Minibinder design against a bacterial CYTH domain-containing protein

The starting design is a 66-residue helical minibinder that rests mainly on its second helix, laid against a bacterial CYTH domain-containing protein. All structures and binding outcomes here are computer predictions, not measurements.

Target sequence: MLTPAKNIEIKAKAHNWTKLQHTVAALSDTPVEVLKQEDIFFPAQTGRLKLRIFDSSYGELIHYERPNVAQTKESSYIISKTNDPISLKITLSNALGVVGVVKKTRLLYFTGQTRIHLDDVVGLGNFLELEYVLKSEEKINIANEIVLDLMRYLEITNNDLINCAYIDLLAAL

Starting binder: MTEAEKIVLALAEKFIDVAANGEEAMGLKAKIYLLEKGISSETIDRVGDEFADSEGYPDYREARNR

This is the structural model for those sequences.
């Protein structure tokens, strides 16, 4: 049975990109994973609907809901995987139209239950995301504390926090 | 001593010594581990302070409160 996954997360502008990469690598439990992502956004009645394309043979259709606030926030999402993302892109684009496209290179790291993303976003520049993967509602306070401790260590201040998605930032240019 | 306090103490003996050698990332990873085991920050900080005081790390308490 599919149930929404939930995260406690932040998004922030990154300023010292090379230093940040070294600092995050020191925290990581895993070698970095480099992901190229093209996210195509479609109209949705609720939340956001996007197709994330990694290559010609793999993509993820993602529905998610996330408040537009510049602090730690809870998101929920469901992923439907596809091995034919090109045909799915064309199908959905023809049926629904396209709201916008976000292209990025993501460096993915893990520390404990936290995903750390260092994103180079085409047209926007460099960003950091912290996403604590929730296993239960009783861990929300622990997740918030861990995300805040990580922000402090990474020298991310409240002024760095972004309250909206990359697609929103691109639309405001 | 509770099981939570024993776990914190065992790690405090390791990560306070490591932090004295300038390895702050390992200290943070240890704290994250303890938090994910469900041990409160209050317990972590109290046991760590008591250990540091007893083992002669007098600056530890002030440094972690920054």
């Amino acid at each position: 049975m599919l149930t929404p996954a939930k995260n406690i997360e932040i998004k922030a502008k990154a300023h010292n990109w090379t230093k940040l990469q070294h600092t995050v690598a020191a925290l990581s439990d895993t070698p970095v994973e480099v992901l190229k992502q093209e996210d195509i956004f479609f109209p949705a009645q609720t939340g956001r609907l996007k197709l994330r394309i990694f290559d010609s043979s793999y993509g993820e259709l993602i529905h998610y809901e996330r408040p537009n606030v510049a602090q730690t926030k809870e998101s929920s999402y469901i992923i439907s995987k596809t091995n034919d993302p090109i045909s799915l892109k064309i199908t959905l684009s023809n049926a629904l139209g396209v709201v916008g496209v976000v292209k990025k290179t993501r460096l993915l790291y893990f520390t404990g239950q936290t995903r750390i993303h260092l994103d180079d976003v085409v047209g926007l520049g460099n960003f950091l995301e912290l996403e604590y993967v929730l296993k239960s509602e009783e861990k929300i306070n622990i997740a918030n504390e861990i995300v805040l401790d990580l922000m402090r260590y990474l020298e991310i201040t409240n002024n760095d926090l972004i309250n909206c998605a990359y697609i929103d930032l691109l639309a405001a240019l | 001593m509770t099981e939570a306090e024993k776990i914190v103490l065992a790690l405090a003996e390791k990560f306070i010594d490591v932090a004295a050698n300038g390895e702050e990332a390992m200290g943070l990873k240890a704290k994250i581990y303890l938090l994910e085991k469900g041990i409160s920050s209050e317990t972590i900080d109290r046991v760590g302070d008591e250990f540091a005081d007893s083992e002669g790390y007098p600056d530890y308490r002030e440094a972690r409160n920054r």

Along helix 2, the binder's Ala25 packs on the target's Ala26, Leu28 on the target's Leu27 and Tyr153, Ile32 on its Ile146 and Leu150, and Leu35 on its Glu145 and Ile146. Binder Lys29 and Lys31 form salt bridges with the target's Asp29 and Asp149, respectively. Binder Glu36 hydrogen-bonds to the target's Tyr132 and Gln113 backbone, while Ser41, on binder helix 3, hydrogen-bonds to the target's Glu145.

Each step makes substitutions in the parent, meaning the best binder so far, and is compared with it.

Step 1. E24D+A25V+K31I is predicted to weaken binding greatly. No reliable pose emerges, so the new contacts are unknown. In the parent, binder Glu24 grazes target Tyr153 and Ala25 sits on target Ala26. Isoleucine cannot reproduce Lys31's salt bridge to target Asp149, a plausible cost, though the substitutions cannot be separated.

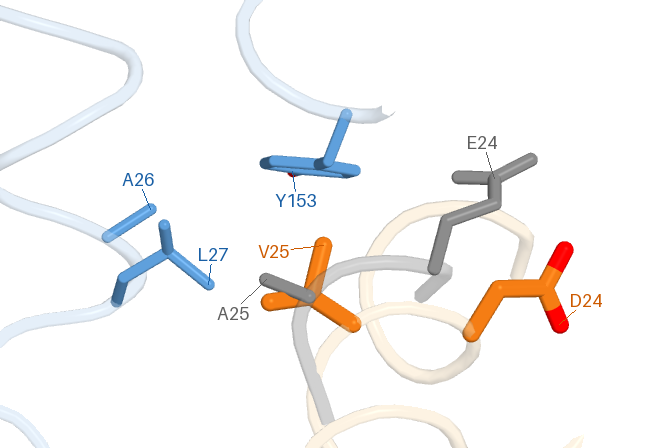
A25V and E24D overlaid on the parent's pose near target Ala26, Leu27 and Tyr153, with old side chains gray, new ones orange and target residues blue. These views use one predicted model apiece and draw its polar contacts as dashes; the text follows the consensus of the predictions, so the two can differ.

Step 2. E36L+G38N gives a large predicted loss, and the binder cannot be placed with confidence. Leucine's side chain cannot make Glu36's hydrogen bonds to target Gln113 and Tyr132. Binder Gly38 only brushes target Ile142, but glycine permits loop conformations that other residues adopt less easily, so either change could matter.

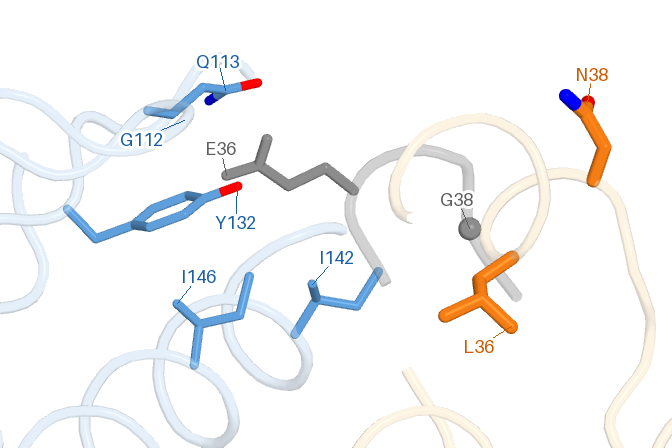
E36L and G38N overlaid on the parent's pose near target Gln113, Tyr132, Ile142 and Ile146.

Step 3. V18A+A19I is predicted to strengthen binding, and the variant becomes the parent. Both positions lie in binder helix 1 and have no lasting contact with the target before or after. The contacts do not explain the gain; an effect on the binder's own packing is possible.

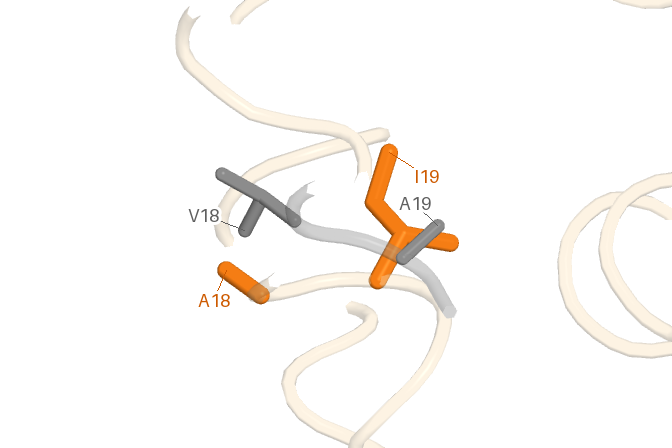
V18A and A19I, with no target residue near enough to draw.

Step 4. E24A+A25S+L35V brings a large predicted loss and no trustworthy pose. Binder Glu24 loses most of its side chain beside target Tyr153, and position 25 turns polar against target Ala26. Valine is shorter and less suited to a helix than Leu35, and may not reach target Glu145 and Ile146 as well.

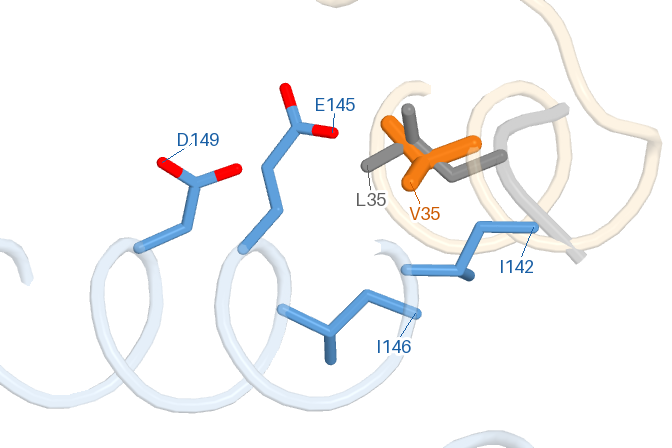
L35V with target Ile142, Glu145, Ile146 and Asp149.

Step 5. L28V+E36P is predicted to weaken binding sharply. Binder Val28 keeps target Tyr153 but loses Leu27. Pro36 retains only packing on target Ile146, giving up the hydrogen bonds to Gln113 and Tyr132, and proline may also distort helix 2. Nearby contacts shift, with binder Ile32 trading target Ile146 for Thr111.

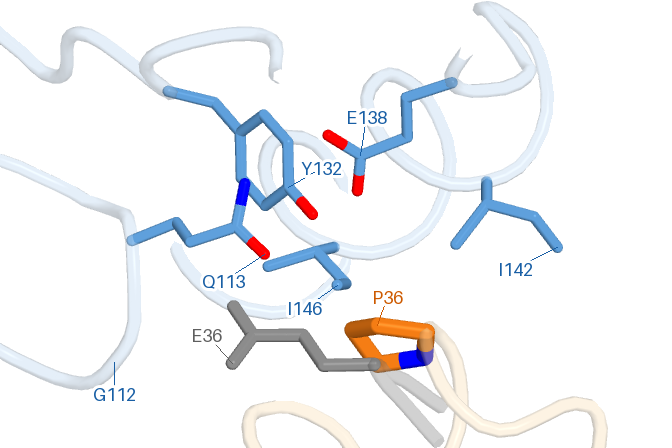
E36P with target Gly112, Gln113, Tyr132 and Ile146.

Step 6. L28F+E36V also produces a large predicted loss, this time without a dependable pose. Phenylalanine may fit poorly where binder Leu28 meets target Leu27 and Tyr153. Valine, like leucine and proline at position 36, offers no polar side chain to target Gln113 and Tyr132.

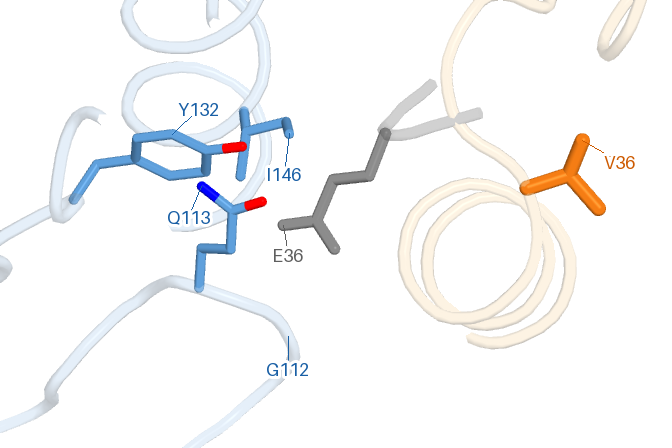
E36V overlaid on the parent's pose near target Gly112, Gln113, Tyr132 and Ile146.

Step 7. A25V+K29V is predicted to weaken binding. Binder Val25 reaches further than alanine, adding target Leu27 and Tyr153 to Ala26. However, Val29 only skims target Leu27, and Lys29's salt bridge to target Asp29 and hydrogen bond to the target's Ser28 backbone are gone. The lost polar contacts probably outweigh any benefit from the added packing.

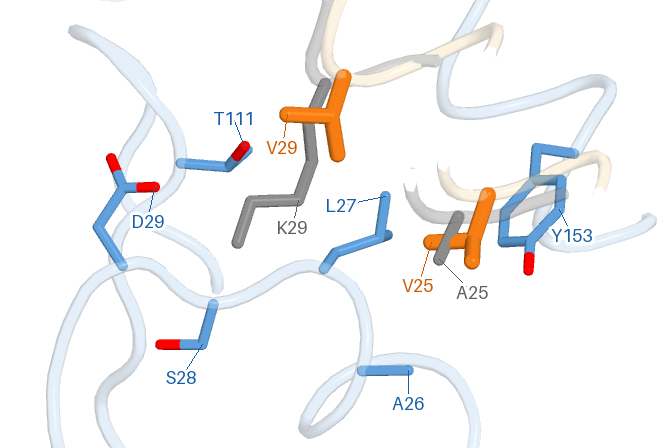
A25V and K29V with target Ala26, Leu27, Ser28, Asp29 and Tyr153.

Step 8. A20L+A25L yields a predicted gain and is carried forward. Where binder Ala25 meets only target Ala26, Leu25 also covers Leu27 and Tyr153, now with Lys29 still present. Binder Leu28 exchanges target Leu27 for Asp149, Lys29 moves its hydrogen bond to the target's Leu27 backbone, and Lys31 gains a salt bridge to target Glu145. Better coverage of this hydrophobic patch is the likely reason, although Leu20, which like Ala20 stays off the target, could help indirectly.

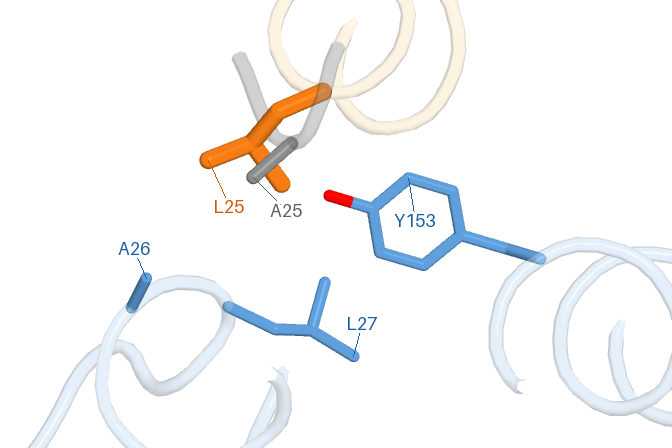
A25L with target Ala26, Leu27 and Tyr153.

Step 9. G27S+D45Y+G48T is predicted to strengthen binding and becomes the new parent. None of these binder positions holds a steady target contact in either design, and Lys31 even loses some packing on target Asp149 while keeping the salt bridge. Replacing glycines in helices 2 and 3 might steady the fold, but the contacts offer no explanation.

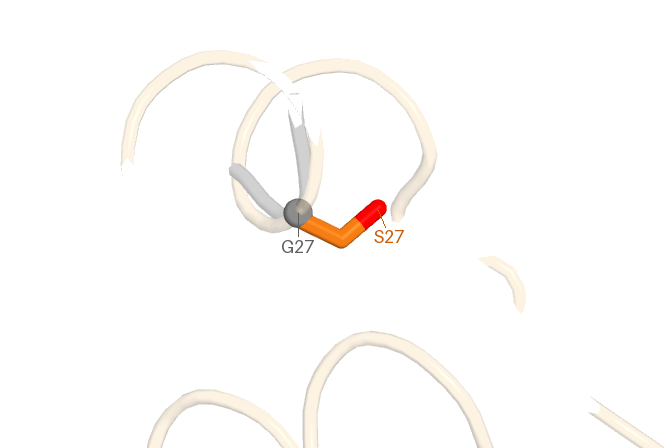
G27S, with no target residue close enough to show.

Step 10. L28N+R66W causes a large predicted loss, and the binder docks differently. Leu28's packing on target Asp149 and Tyr153 gives way to glancing contacts between Asn28 and target Ile146, Asp149 and Leu150. The binder's last residue, previously free of steady contact, now packs on target Asp29. A small polar side chain probably holds this largely hydrophobic site poorly.

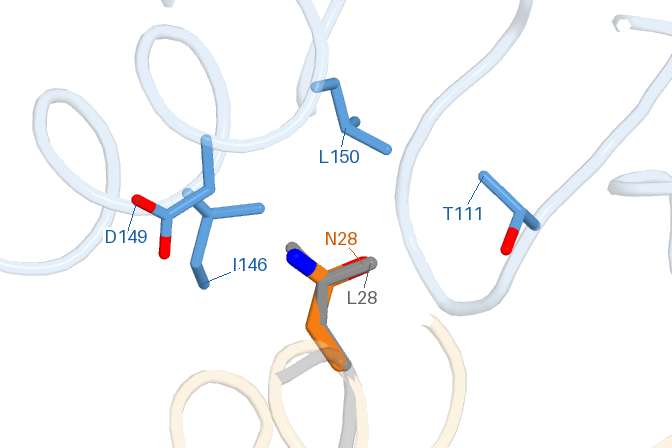
L28N, with the parent overlaid on the variant's pose, near target Thr111, Ile146, Asp149 and Leu150.

Step 11. I19L+L25A is predicted to weaken binding. Binder Ala25 touches target Ala26 and Tyr153 but not Leu27, and binder Leu28 shifts from target Asp149 back to Leu27. This partly reverses step 8 and supports leucine at position 25, though the change at 19, away from the target, may contribute.

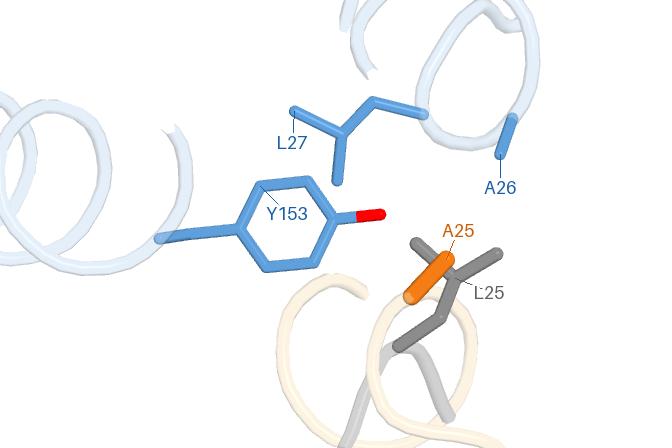
L25A with target Ala26, Leu27 and Tyr153.

Step 12. L25W+L28Y leads to a large predicted loss, with no credible pose. Both binder leucines pack on target Tyr153, from neighboring turns of helix 2. Bulky rings at both positions may crowd each other or hold the helix away from the target.

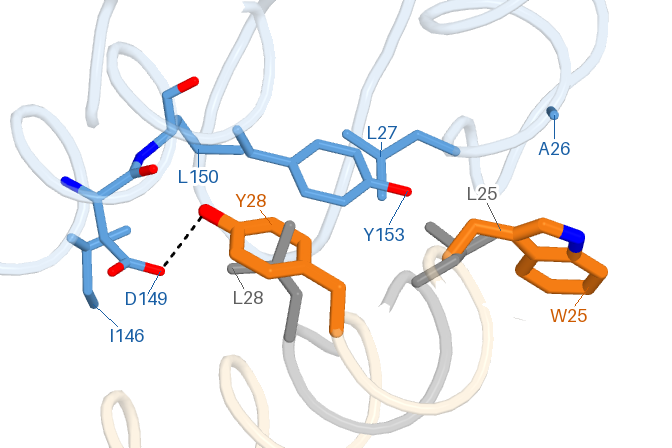
L28Y and L25W with target Ala26, Leu27, Asp149, Leu150 and Tyr153.

Step 13. K31E+E36N+G38A is predicted to weaken binding greatly and leaves the pose unresolved. Binder Lys31 pairs with target Glu145 and Asp149, which would be expected to repel a glutamate. Asn36 is polar but uncharged and shorter than Glu36, so it may miss the target's Gln113 backbone. The loop glycine near target Ile142 is also lost.

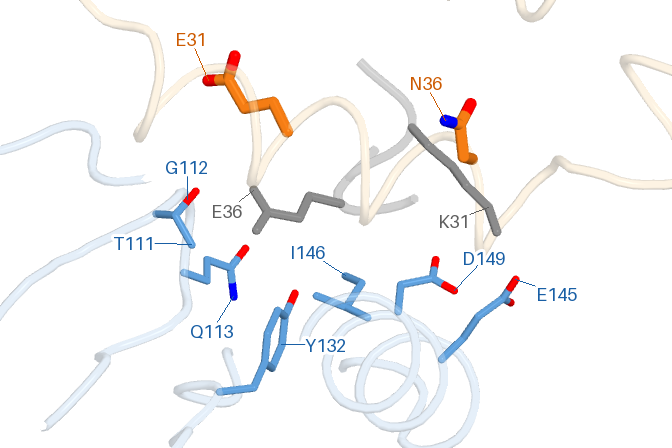
E36N and K31E overlaid on the parent's pose near target Gln113, Tyr132, Glu145 and Asp149.

Step 14. K29M+S41D gives a predicted loss. Binder Met29 lightly touches target Leu27, Asp29 and Thr111, without lysine's salt bridge or backbone hydrogen bond. Asp41 loses serine's hydrogen bond to target Glu145 and puts negative charge beside both Glu145 and Asp149. Binder Lys31 also ends up near the target's like-charged Arg152. Poorer charge matching is a likely cause.

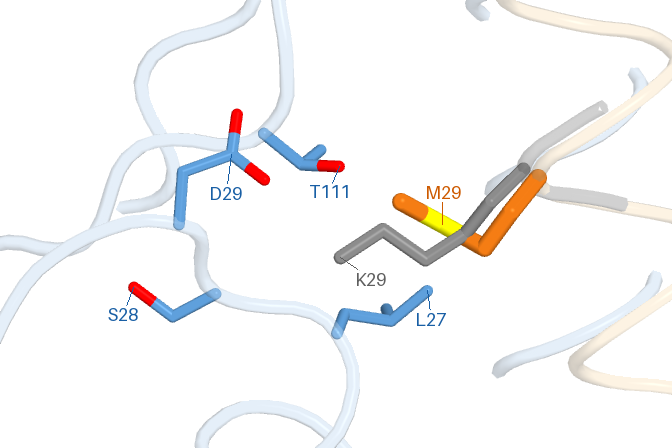
K29M with target Leu27, Ser28, Asp29 and Thr111.

Step 15. E24V+S41R is predicted to weaken binding substantially, and the pose changes. Binder Glu24 packs on target Tyr153 in the parent, whereas Val24 lands on target Ile146. Arginine might seem a good partner for target Glu145, but Arg41 leaves it and hydrogen-bonds to the target's Ser28 backbone. These new contacts belong to a different arrangement, and either substitution could drive the move.

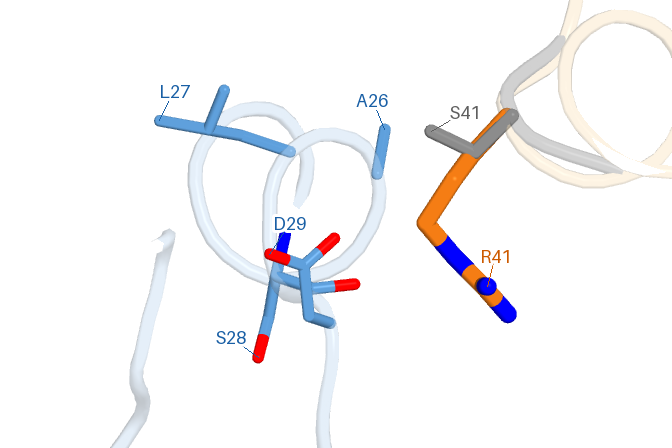
S41R, with the parent overlaid on the variant's pose, near target Ala26, Leu27, Ser28 and Asp29.

Step 16. K29V+E36N+S41R results in a large predicted loss and no convincing pose. It alters the binder's polar links to target Asp29, Gln113 and Glu145 all at once. Each substitution has appeared in an earlier predicted loss, but never alone, so their shares remain unknown.

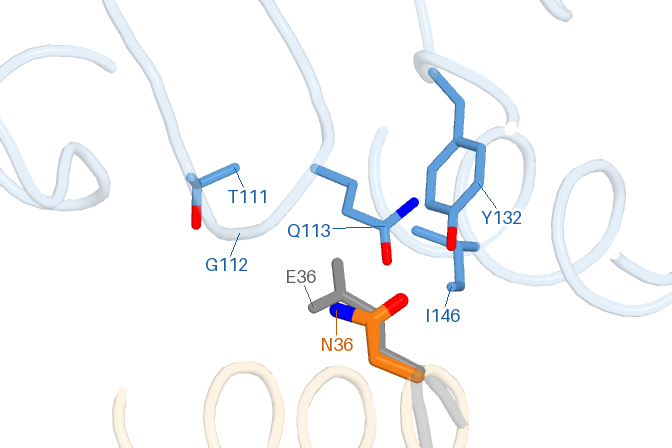
E36N overlaid on the parent's pose near target Thr111, Gly112, Gln113 and Tyr132.

Step 17. L28Y+G38Y is predicted to weaken binding severely, again without a reliable placement. One tyrosine replaces the binder leucine packed on target Asp149 and Tyr153, and the other replaces the loop glycine beside target Ile142. The first may fit poorly, and the second may strain the turn after helix 2.

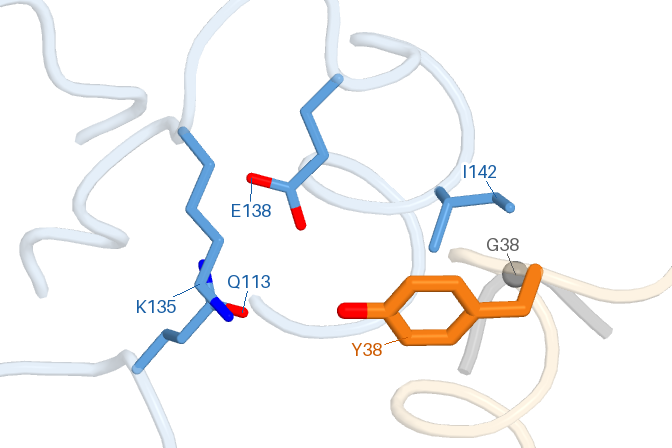
G38Y overlaid on the parent's pose near target Gln113, Lys135, Glu138 and Ile142.

Step 18. K31R+S41Y comes out as a predicted loss. Binder Arg31 keeps the salt bridge to target Asp149 but drops the one to Glu145. Tyr41 packs on target Glu145 and hydrogen-bonds to Asp149 instead, while binder Leu35 loses its packing on Glu145. Preserving charge and a hydroxyl appears insufficient, perhaps because the larger side chains fit less well around Glu145.

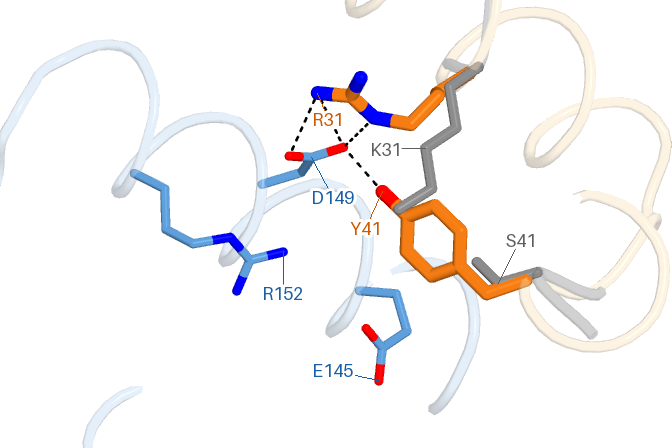
S41Y and K31R with target Glu145, Asp149 and Arg152.

The best design overall is the one from step 9, carrying V18A+A19I+A20L+G27S+A25L+D45Y+G48T. It has a confidently modelled interface and is predicted to bind much more strongly than the start.

Final binder: MTEAEKIVLALAEKFIDAILNGEELMSLKAKIYLLEKGISSETIYRVTDEFADSEGYPDYREARNR

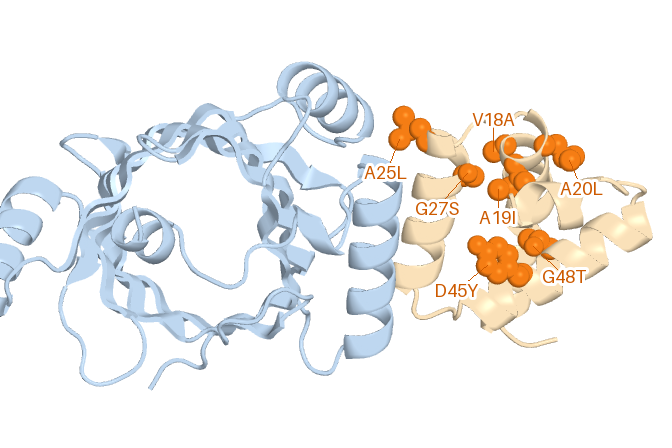
The final complex, with the target pale blue, the binder pale orange and side chains that differ from the start as orange spheres.

For this target, the predictions favor a helix with medium-sized aliphatic side chains flanked by well-matched polar ones. Binder Leu25 covers target Ala26, Leu27 and Tyr153, with Leu28 alongside on Asp149 and Tyr153. Binder Ile32, never varied, sits on target Ile146 and Leu150, and Leu35 on target Ile142, Glu145 and Ile146. Around them, the favored binder residues are Lys29 for target Asp29, Lys31 for target Glu145 and Asp149, Glu36 for the target's Gln113 backbone, and a small Ser41 for target Glu145.

Predicted losses accompany aromatic residues at binder positions 25 and 28, smaller residues at 28 and 35, removal of either interface lysine, negative charge facing target Glu145 and Asp149, and bulk at 41. Every variant replacing binder Glu24, Glu36 or Gly38 shows a large predicted loss. Substitutions always come in groups, so these preferences are inferred from patterns. Positions off the interface also deserve attention, since Leu25 is the only retained substitution in steady contact with the target.